Target, a SUKH-3 domain-containing protein from the Acinetobacter calcoaceticus/baumannii complex: MSHFKFYSAEGIDPAWIFEEYSLKAGSDLLPIGLGYSEHLTYFIDPSFKFYGGYDDHFCKIGDSVNSFFNNIFYEKNFIQL

Starting binder, a 120-residue nanobody (VHH): QVQLQESGGGLVQPGGSLRLSCAASGSIEDMDLIGWYRQDPGKGRELVALIIGESIRLYAGSVKGRFTISRDNAKNTVYLEMSSLKPEDTAVYYCNAYRGTSKYGVEEFWGQGTQVTVSS

This is the structural model for those sequences.
Amino acid sequence: MSHFKFYSAEGIDPAWIFEEYSLKAGSDLLPIGLGYSEHLTYFIDPSFKFYGGYDDHFCKIGDSVNSFFNNIFYEKNFIQL
Amino acid sequence: QVQLQESGGGLVQPGGSLRLSCAASGSIEDMDLIGWYRQDPGKGRELVALIIGESIRLYAGSVKGRFTISRDNAKNTVYLEMSSLKPEDTAVYYCNAYRGTSKYGVEEFWGQGTQVTVSS
């Protein structure tokens, strides 16, 4: 069983929050899922960088697939943006 | 333990096509991320295509429009269809997968690689 759920964009925050996240990231973002215990929505950008957002909180999670998984499961080194 | 094995590499002329396969020794249905990486000698591995869950597919800019990643859960196989190949696509191609678990967090699997050579 997966540790997070994959979903379409219909399952994320309102569009204005999505635009605010993209501004903070400096990049277009694609939602990829929801973290079970953290209530974060996970995002990826065109350079394969990973982010998390919830309401007005937004963070960078990893610069690679490996660091993304390491941070969401182990290190939790989220960088608030 | 899931093991991944790539096949389908070879020598092809510029403009040609290849289909790479990545056969898994077990179910891939619960894999969270599945990707293809490539590596030039002496360099790090570059992610070229990624499936997230069942349907989200993403590509590096250098291959977008030319490569297609797909998965066939019934055959436990991942594919990379490569068209309009260029000499710059010459590399060893690796299949990779990640699966989240509640006990240990995440499991990571790599194949052994298959050589793709694009040359006149």

The site on the target is largely hydrophobic. It comprises helix residues Val65, Asn66, Phe68, Phe69, Phe73 and Tyr74, strand residues Leu30, Pro31, Ile32, Ile44, Phe48 and Phe50, and loop residues Phe4 and Phe6. Numbering is sequential along each chain and follows no antibody scheme. All structures and binding changes are computational predictions, not laboratory measurements.

The starting binder covers the strands with framework Leu47 and CDR2 residues Leu50, Ile52, Ile56 and Leu58. Its Leu33 (CDR1), Tyr98 and Val106 (both CDR3) lie on the helical face, while its Asp32 meets the target's N-terminal loop. Each round mutates the template, meaning the best design so far, and is judged against it.

In round 1, binder Gly53 is changed to Arg, and the predicted binding outlook is neutral. This CDR2 glycine only grazes target Phe6, whereas arginine rests against the ring. The added contact brings no evident benefit, and glycine stays.

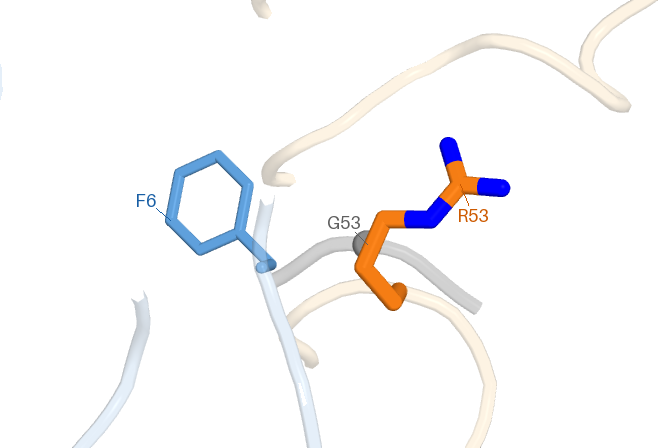
Gly53 to Arg, with the old binder residue in gray, the new one in orange and target Phe6 in blue. Each close-up shows one of several predicted models, with close polar atoms joined by dashes; the text follows the consensus of the predictions, so the two can differ.

Following Val106 to Pro in round 2, predicted affinity is maintained. Proline keeps valine's packing with target Phe69, Phe73 and Tyr74, but the backbone hydrogen bond to Tyr74 disappears, consistent with proline's lack of an amide hydrogen. That bond may therefore be dispensable. The template is unchanged.

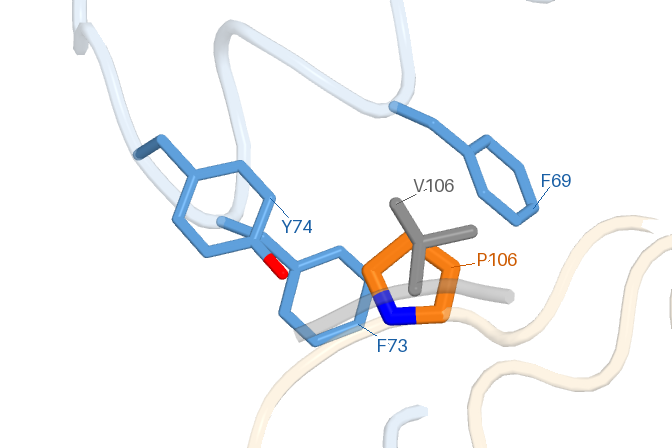
Val106 to Pro, with target Phe69, Phe73 and Tyr74.

Per the model, binding moves upward after Gly100 to Ile in round 3. Glycine merely brushes target Met1, His3 and Phe73, while isoleucine nestles against Phe4, Phe69 and Phe73. The branched side chain probably fills a nonpolar gap between the target's loop and helical face. Ile100 is carried forward.

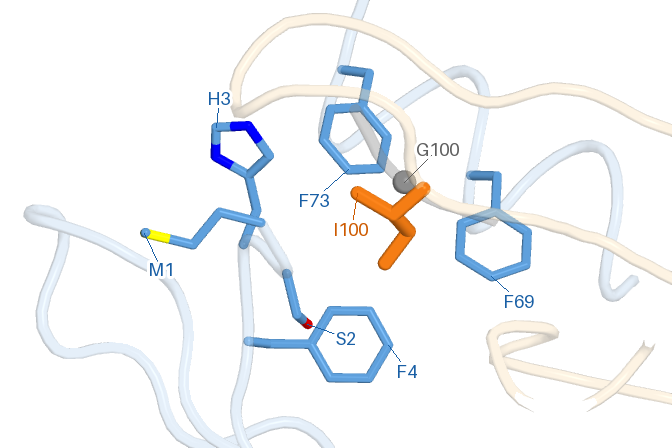
Gly100 to Ile, with target Met1, His3, Phe4, Phe69 and Phe73.

The computed effect of Gly53 to Thr in round 4 is neutral. Like arginine, threonine makes fuller contact with target Phe6 than glycine does, suggesting that further coverage of this ring from position 53 is worth little. Glycine is retained.

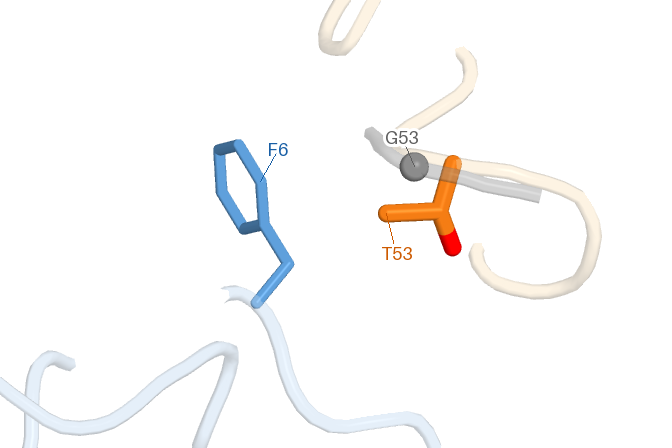
Gly53 to Thr, beside target Phe6.

Round 5 tries Leu58 to Ile, and modelled binding holds steady. Both isomers contact target Leu30 and Ile44, and isoleucine also reaches Phe48. This strand surface appears to accept either aliphatic shape, and the template keeps leucine.

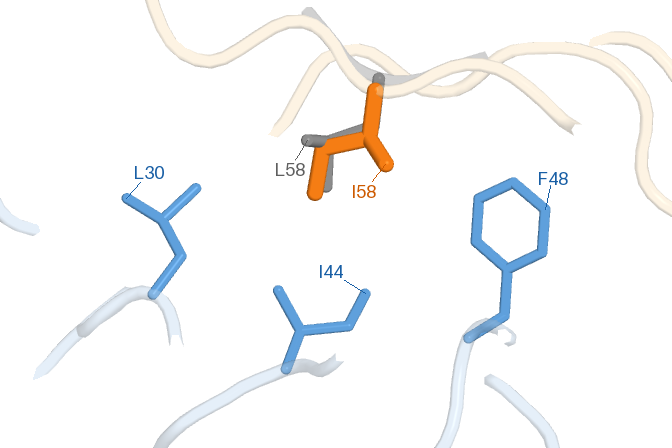
Leu58 to Ile, with target Leu30, Ile44 and Phe48.

For Ile52 to Phe in round 6, the predicted outlook is negative. The ring preserves contact with target Phe6 and Ile32 and extends to Ile44 and Phe50. Elsewhere, binder Ile56 shifts from target Ile32 to Leu30, binder Tyr98 gains a hydrogen bond to target Asn66, and binder Val106 loses its bond to target Tyr74. The extra bulk may disturb the overall fit, and isoleucine stays.

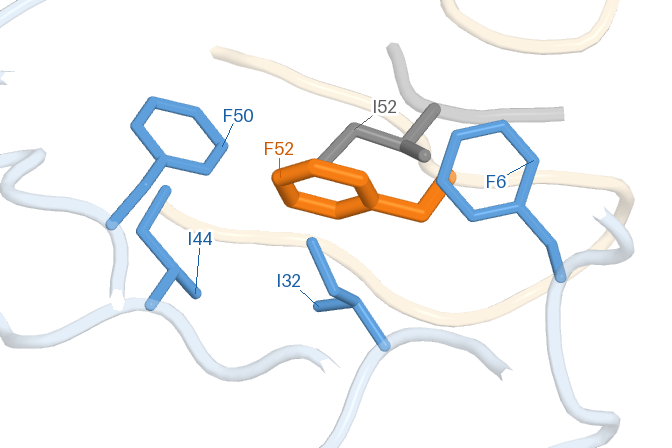
Ile52 to Phe, with target Phe6, Ile32, Ile44 and Phe50.

Predicted affinity increases following Leu33 to Phe in round 7. Leucine contacts target Val65 and Phe69, to which phenylalanine adds Phe50 and Phe68. This aromatic hollow between helix and strand seems to have room for a ring that fills it more completely. Phe33 joins the template.

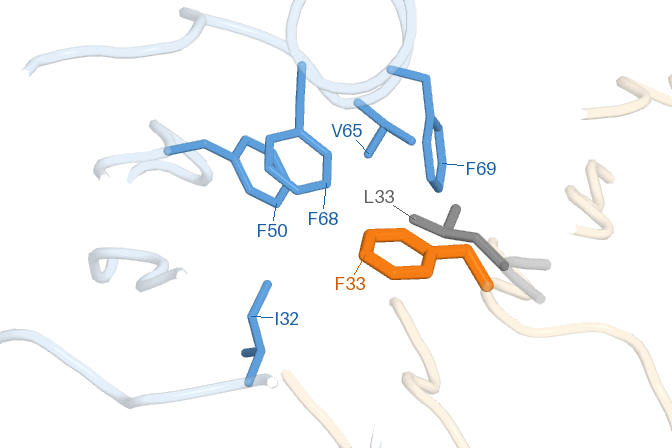
Leu33 to Phe, with target Ile32, Phe50, Val65, Phe68 and Phe69.

After Tyr104 to Asp in round 8, modelled binding moves upward. Both CDR3 side chains only skim target Phe73 and Tyr74, so local contacts do not explain the gain. Farther away, binder Ile56 trades target Ile32 for Leu30. Asp104 is adopted, and in the resulting template binder Phe33 lies against target Phe4, Phe50, Val65 and Phe69.

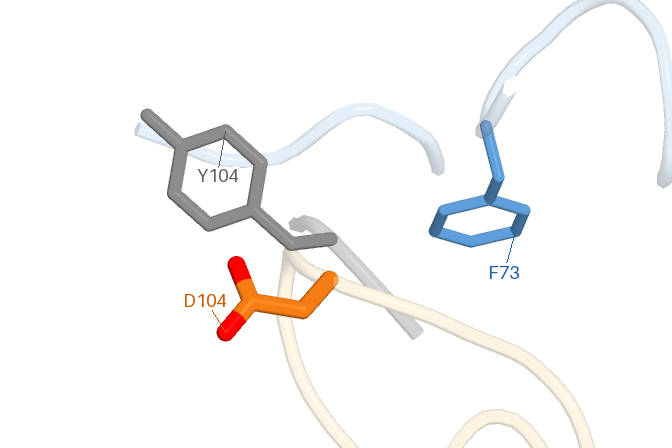
Tyr104 to Asp, near target Phe73.

The effect of Asp104 to Met in round 9 is a reduction in predicted binding. Methionine is as loosely associated with target Phe73 and Tyr74 as aspartate is. Binder Phe33 exchanges target Phe4 for Phe6 and Phe68, and binder Ile56 regains target Ile32. Loss of charge or polarity at the rim may be responsible, and aspartate remains.

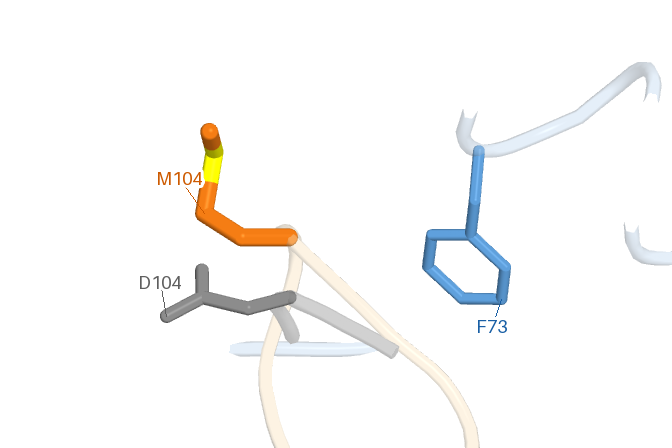
Asp104 to Met, near target Phe73.

Round 10 tries Met31 to Ile, and binding holds steady, per the model. Neither residue at this CDR1 position engages the target consistently, which fits the lack of effect. The mutation is not kept.

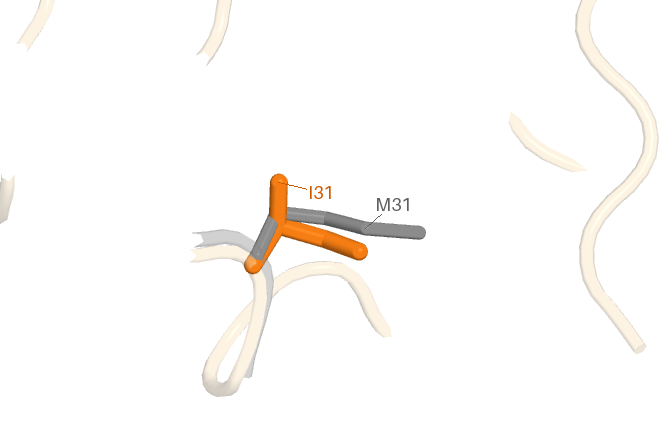
Met31 to Ile, with no target residue close enough to be drawn.

With Tyr98 to Thr in round 11, the computed outlook is strongly negative. Tyrosine spans target Val65 and Phe69, but threonine reaches only Phe69. Binder Phe33 also swaps target Phe4 for Phe6 and Phe68, and binder Ile56 moves from target Leu30 to Ile32. The short side chain probably leaves the helical face poorly covered, and Tyr98 is retained.

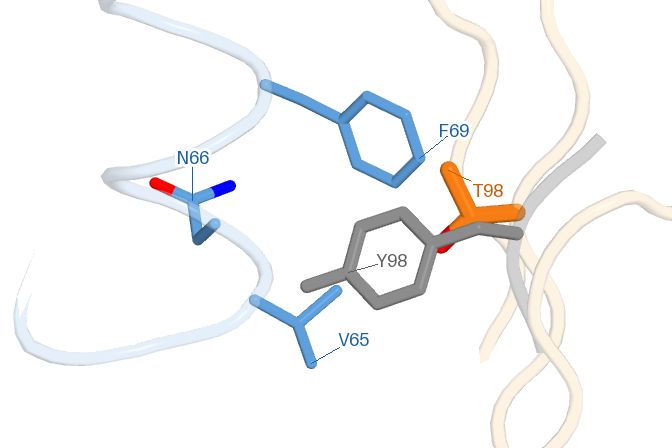
Tyr98 to Thr, with target Val65, Asn66 and Phe69.

Expected affinity decreases following Asp104 to Asn in round 12. Asparagine keeps the glancing contacts with target Phe73 and Tyr74 and adds one with Tyr36. Binder Phe33 shifts from target Phe4 to Phe68, and binder Ile56 from target Leu30 to Ile32. Since this similarly sized amide, methionine and tyrosine all trail aspartate, the negative charge plausibly matters, although no salt bridge is seen. Asp104 stays.

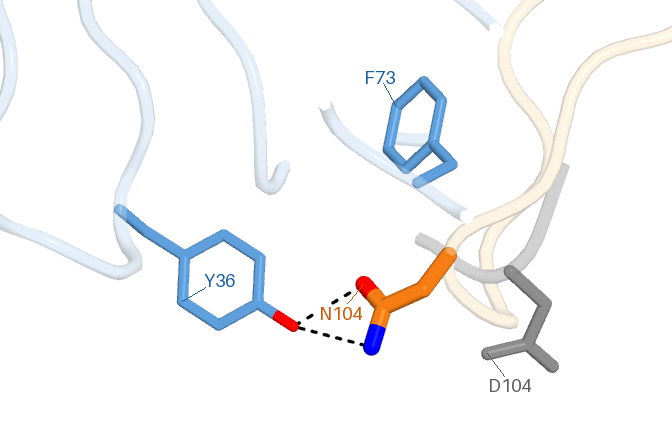
Asp104 to Asn, with target Tyr36 and Phe73.

Per the model, binding moves sharply downward after Ile52 to Tyr in round 13. Tyrosine still contacts target Phe6 and Ile32 and adds a hydrogen bond to the Ile32 backbone. Although binder Leu58, Tyr98 and Asp104 gain contacts, binder Leu50 loses target Phe48 and Val65, and binder Ile56 loses target Leu30. As with phenylalanine, a ring here seems to unsettle the surrounding interface. The template keeps Ile52.

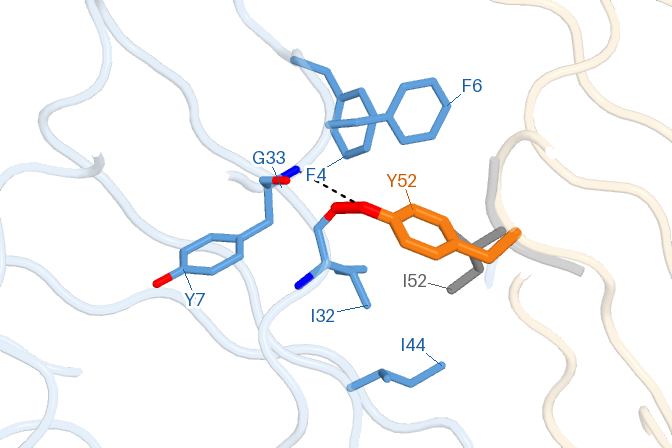
Ile52 to Tyr, with target Phe4, Phe6, Tyr7, Ile32 and Ile44.

The predicted effect of Lys103 to Gln in round 14 is neutral. Neither side chain makes lasting contact with the target, and the positive charge at this CDR3 position appears unimportant. Lysine is left in place.

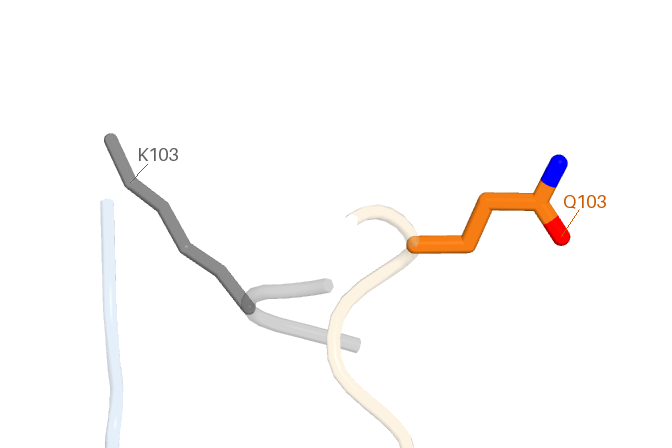
Lys103 to Gln, with the old binder overlaid on the new pose and no target residue nearby.

Round 15 tries Lys103 to Met, and computed binding holds steady. Methionine likewise finds no stable partner, and a new contact between binder Tyr98 and target Asn66 makes no evident difference. The template is unchanged.

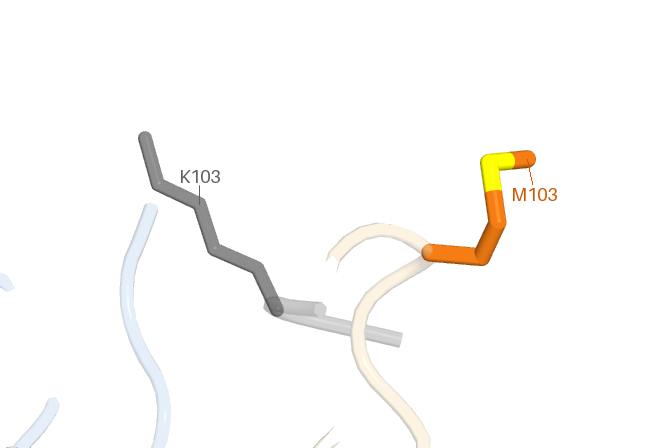
Lys103 to Met, with the old binder overlaid on the new pose and no target residue nearby.

For Glu108 to Lys in round 16, the modelled outlook is negative. The CDR3 glutamate scarcely reaches target Asn66, whereas lysine hydrogen-bonds to it, as binder Tyr98 now does. Binder Phe33 adds target Phe68, and binder Ile56 leaves target Leu30 for Ile32. The charge reversal may cost more than the new bonds return, though the contacts do not settle this. Glutamate is kept.

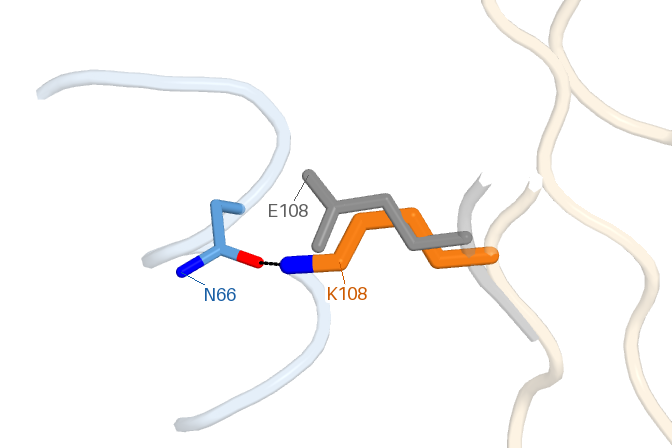
Glu108 to Lys, beside target Asn66.

Following Ile56 to Asn in round 17, predicted affinity decreases. Isoleucine rests on target Leu30, while asparagine instead contacts target Ser8 and hydrogen-bonds to the Tyr7 backbone. Binder Phe33 and Ile100 both pick up target Phe6, with the former also trading target Phe4 for Phe68. A polar bond is apparently a poor replacement for nonpolar cover of the strands, and Ile56 stays.

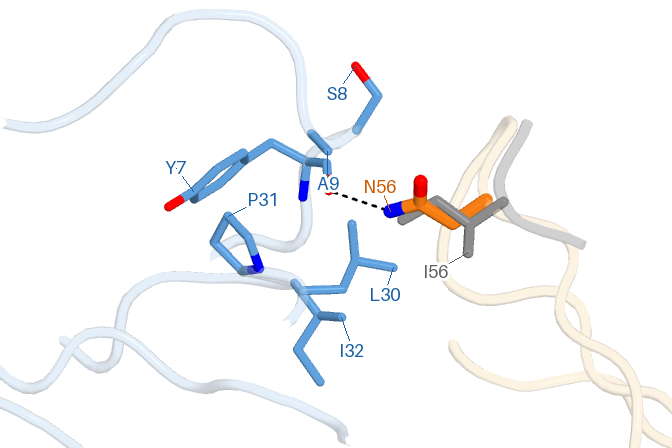
Ile56 to Asn, with target Tyr7, Ser8, Leu30, Pro31 and Ile32.

After Phe33 to Met in round 18, modelled binding moves downward. Methionine holds target Phe50, Val65 and Phe69 but exchanges Phe4 for Phe68. Binder Tyr98 engages target Asn66, and binder Ile56 slides from target Leu30 to Ile32. With both methionine and leucine behind phenylalanine, a rigid ring probably suits this hollow better than an aliphatic chain. Phe33 is retained.

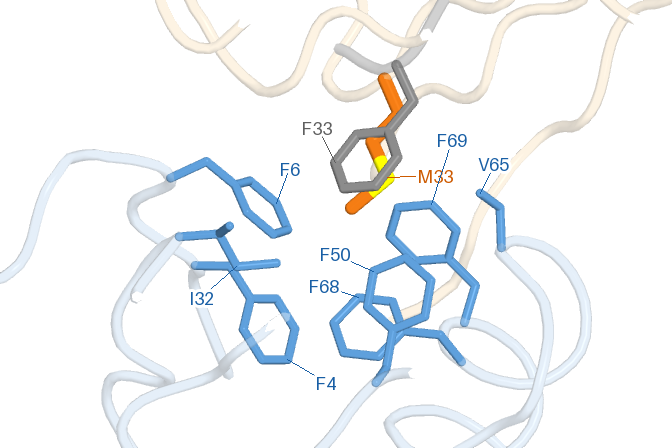
Phe33 to Met, with target Phe4, Phe50, Val65, Phe68 and Phe69.

The best design combines Gly100 to Ile, Leu33 to Phe and Tyr104 to Asp. Its interface is modelled with confidence, and its predicted binding is far better than that of the starting nanobody.

Final sequence: QVQLQESGGGLVQPGGSLRLSCAASGSIEDMDFIGWYRQDPGKGRELVALIIGESIRLYAGSVKGRFTISRDNAKNTVYLEMSSLKPEDTAVYYCNAYRITSKDGVEEFWGQGTQVTVSS

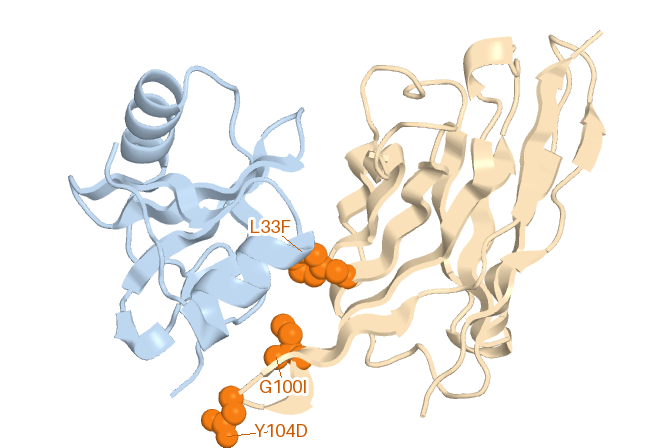
The final complex, with the target in pale blue, the binder in pale orange, and binder Phe33, Ile100 and Asp104 as orange spheres.

The predictions favor a hydrophobic binding face whose side chains are sized to their surroundings. Against the target's cluster of Phe4, Val65, Phe69 and Phe73, they favor aromatic rings at binder positions 33 and 98, a substantial nonpolar residue such as isoleucine at 100, and valine or proline at 106. Over the strands, they favor aliphatic residues, with isoleucine at binder positions 52 and 56 and leucine or isoleucine at 58, alongside the untested Leu47 and Leu50. At the rim, the binder's acidic Asp104 and Glu108 are preferred to the alternatives tried, while the mutations at positions 31, 53 and 103 make little difference.

The predictions argue most strongly against tyrosine at binder position 52 and against shrinking Tyr98 to threonine. They also disfavor phenylalanine at 52, a non-aromatic residue at 33, asparagine at 56, and replacing the rim acids. Added contacts or hydrogen bonds are not enough in themselves, since several mutants gain them and still lose predicted affinity.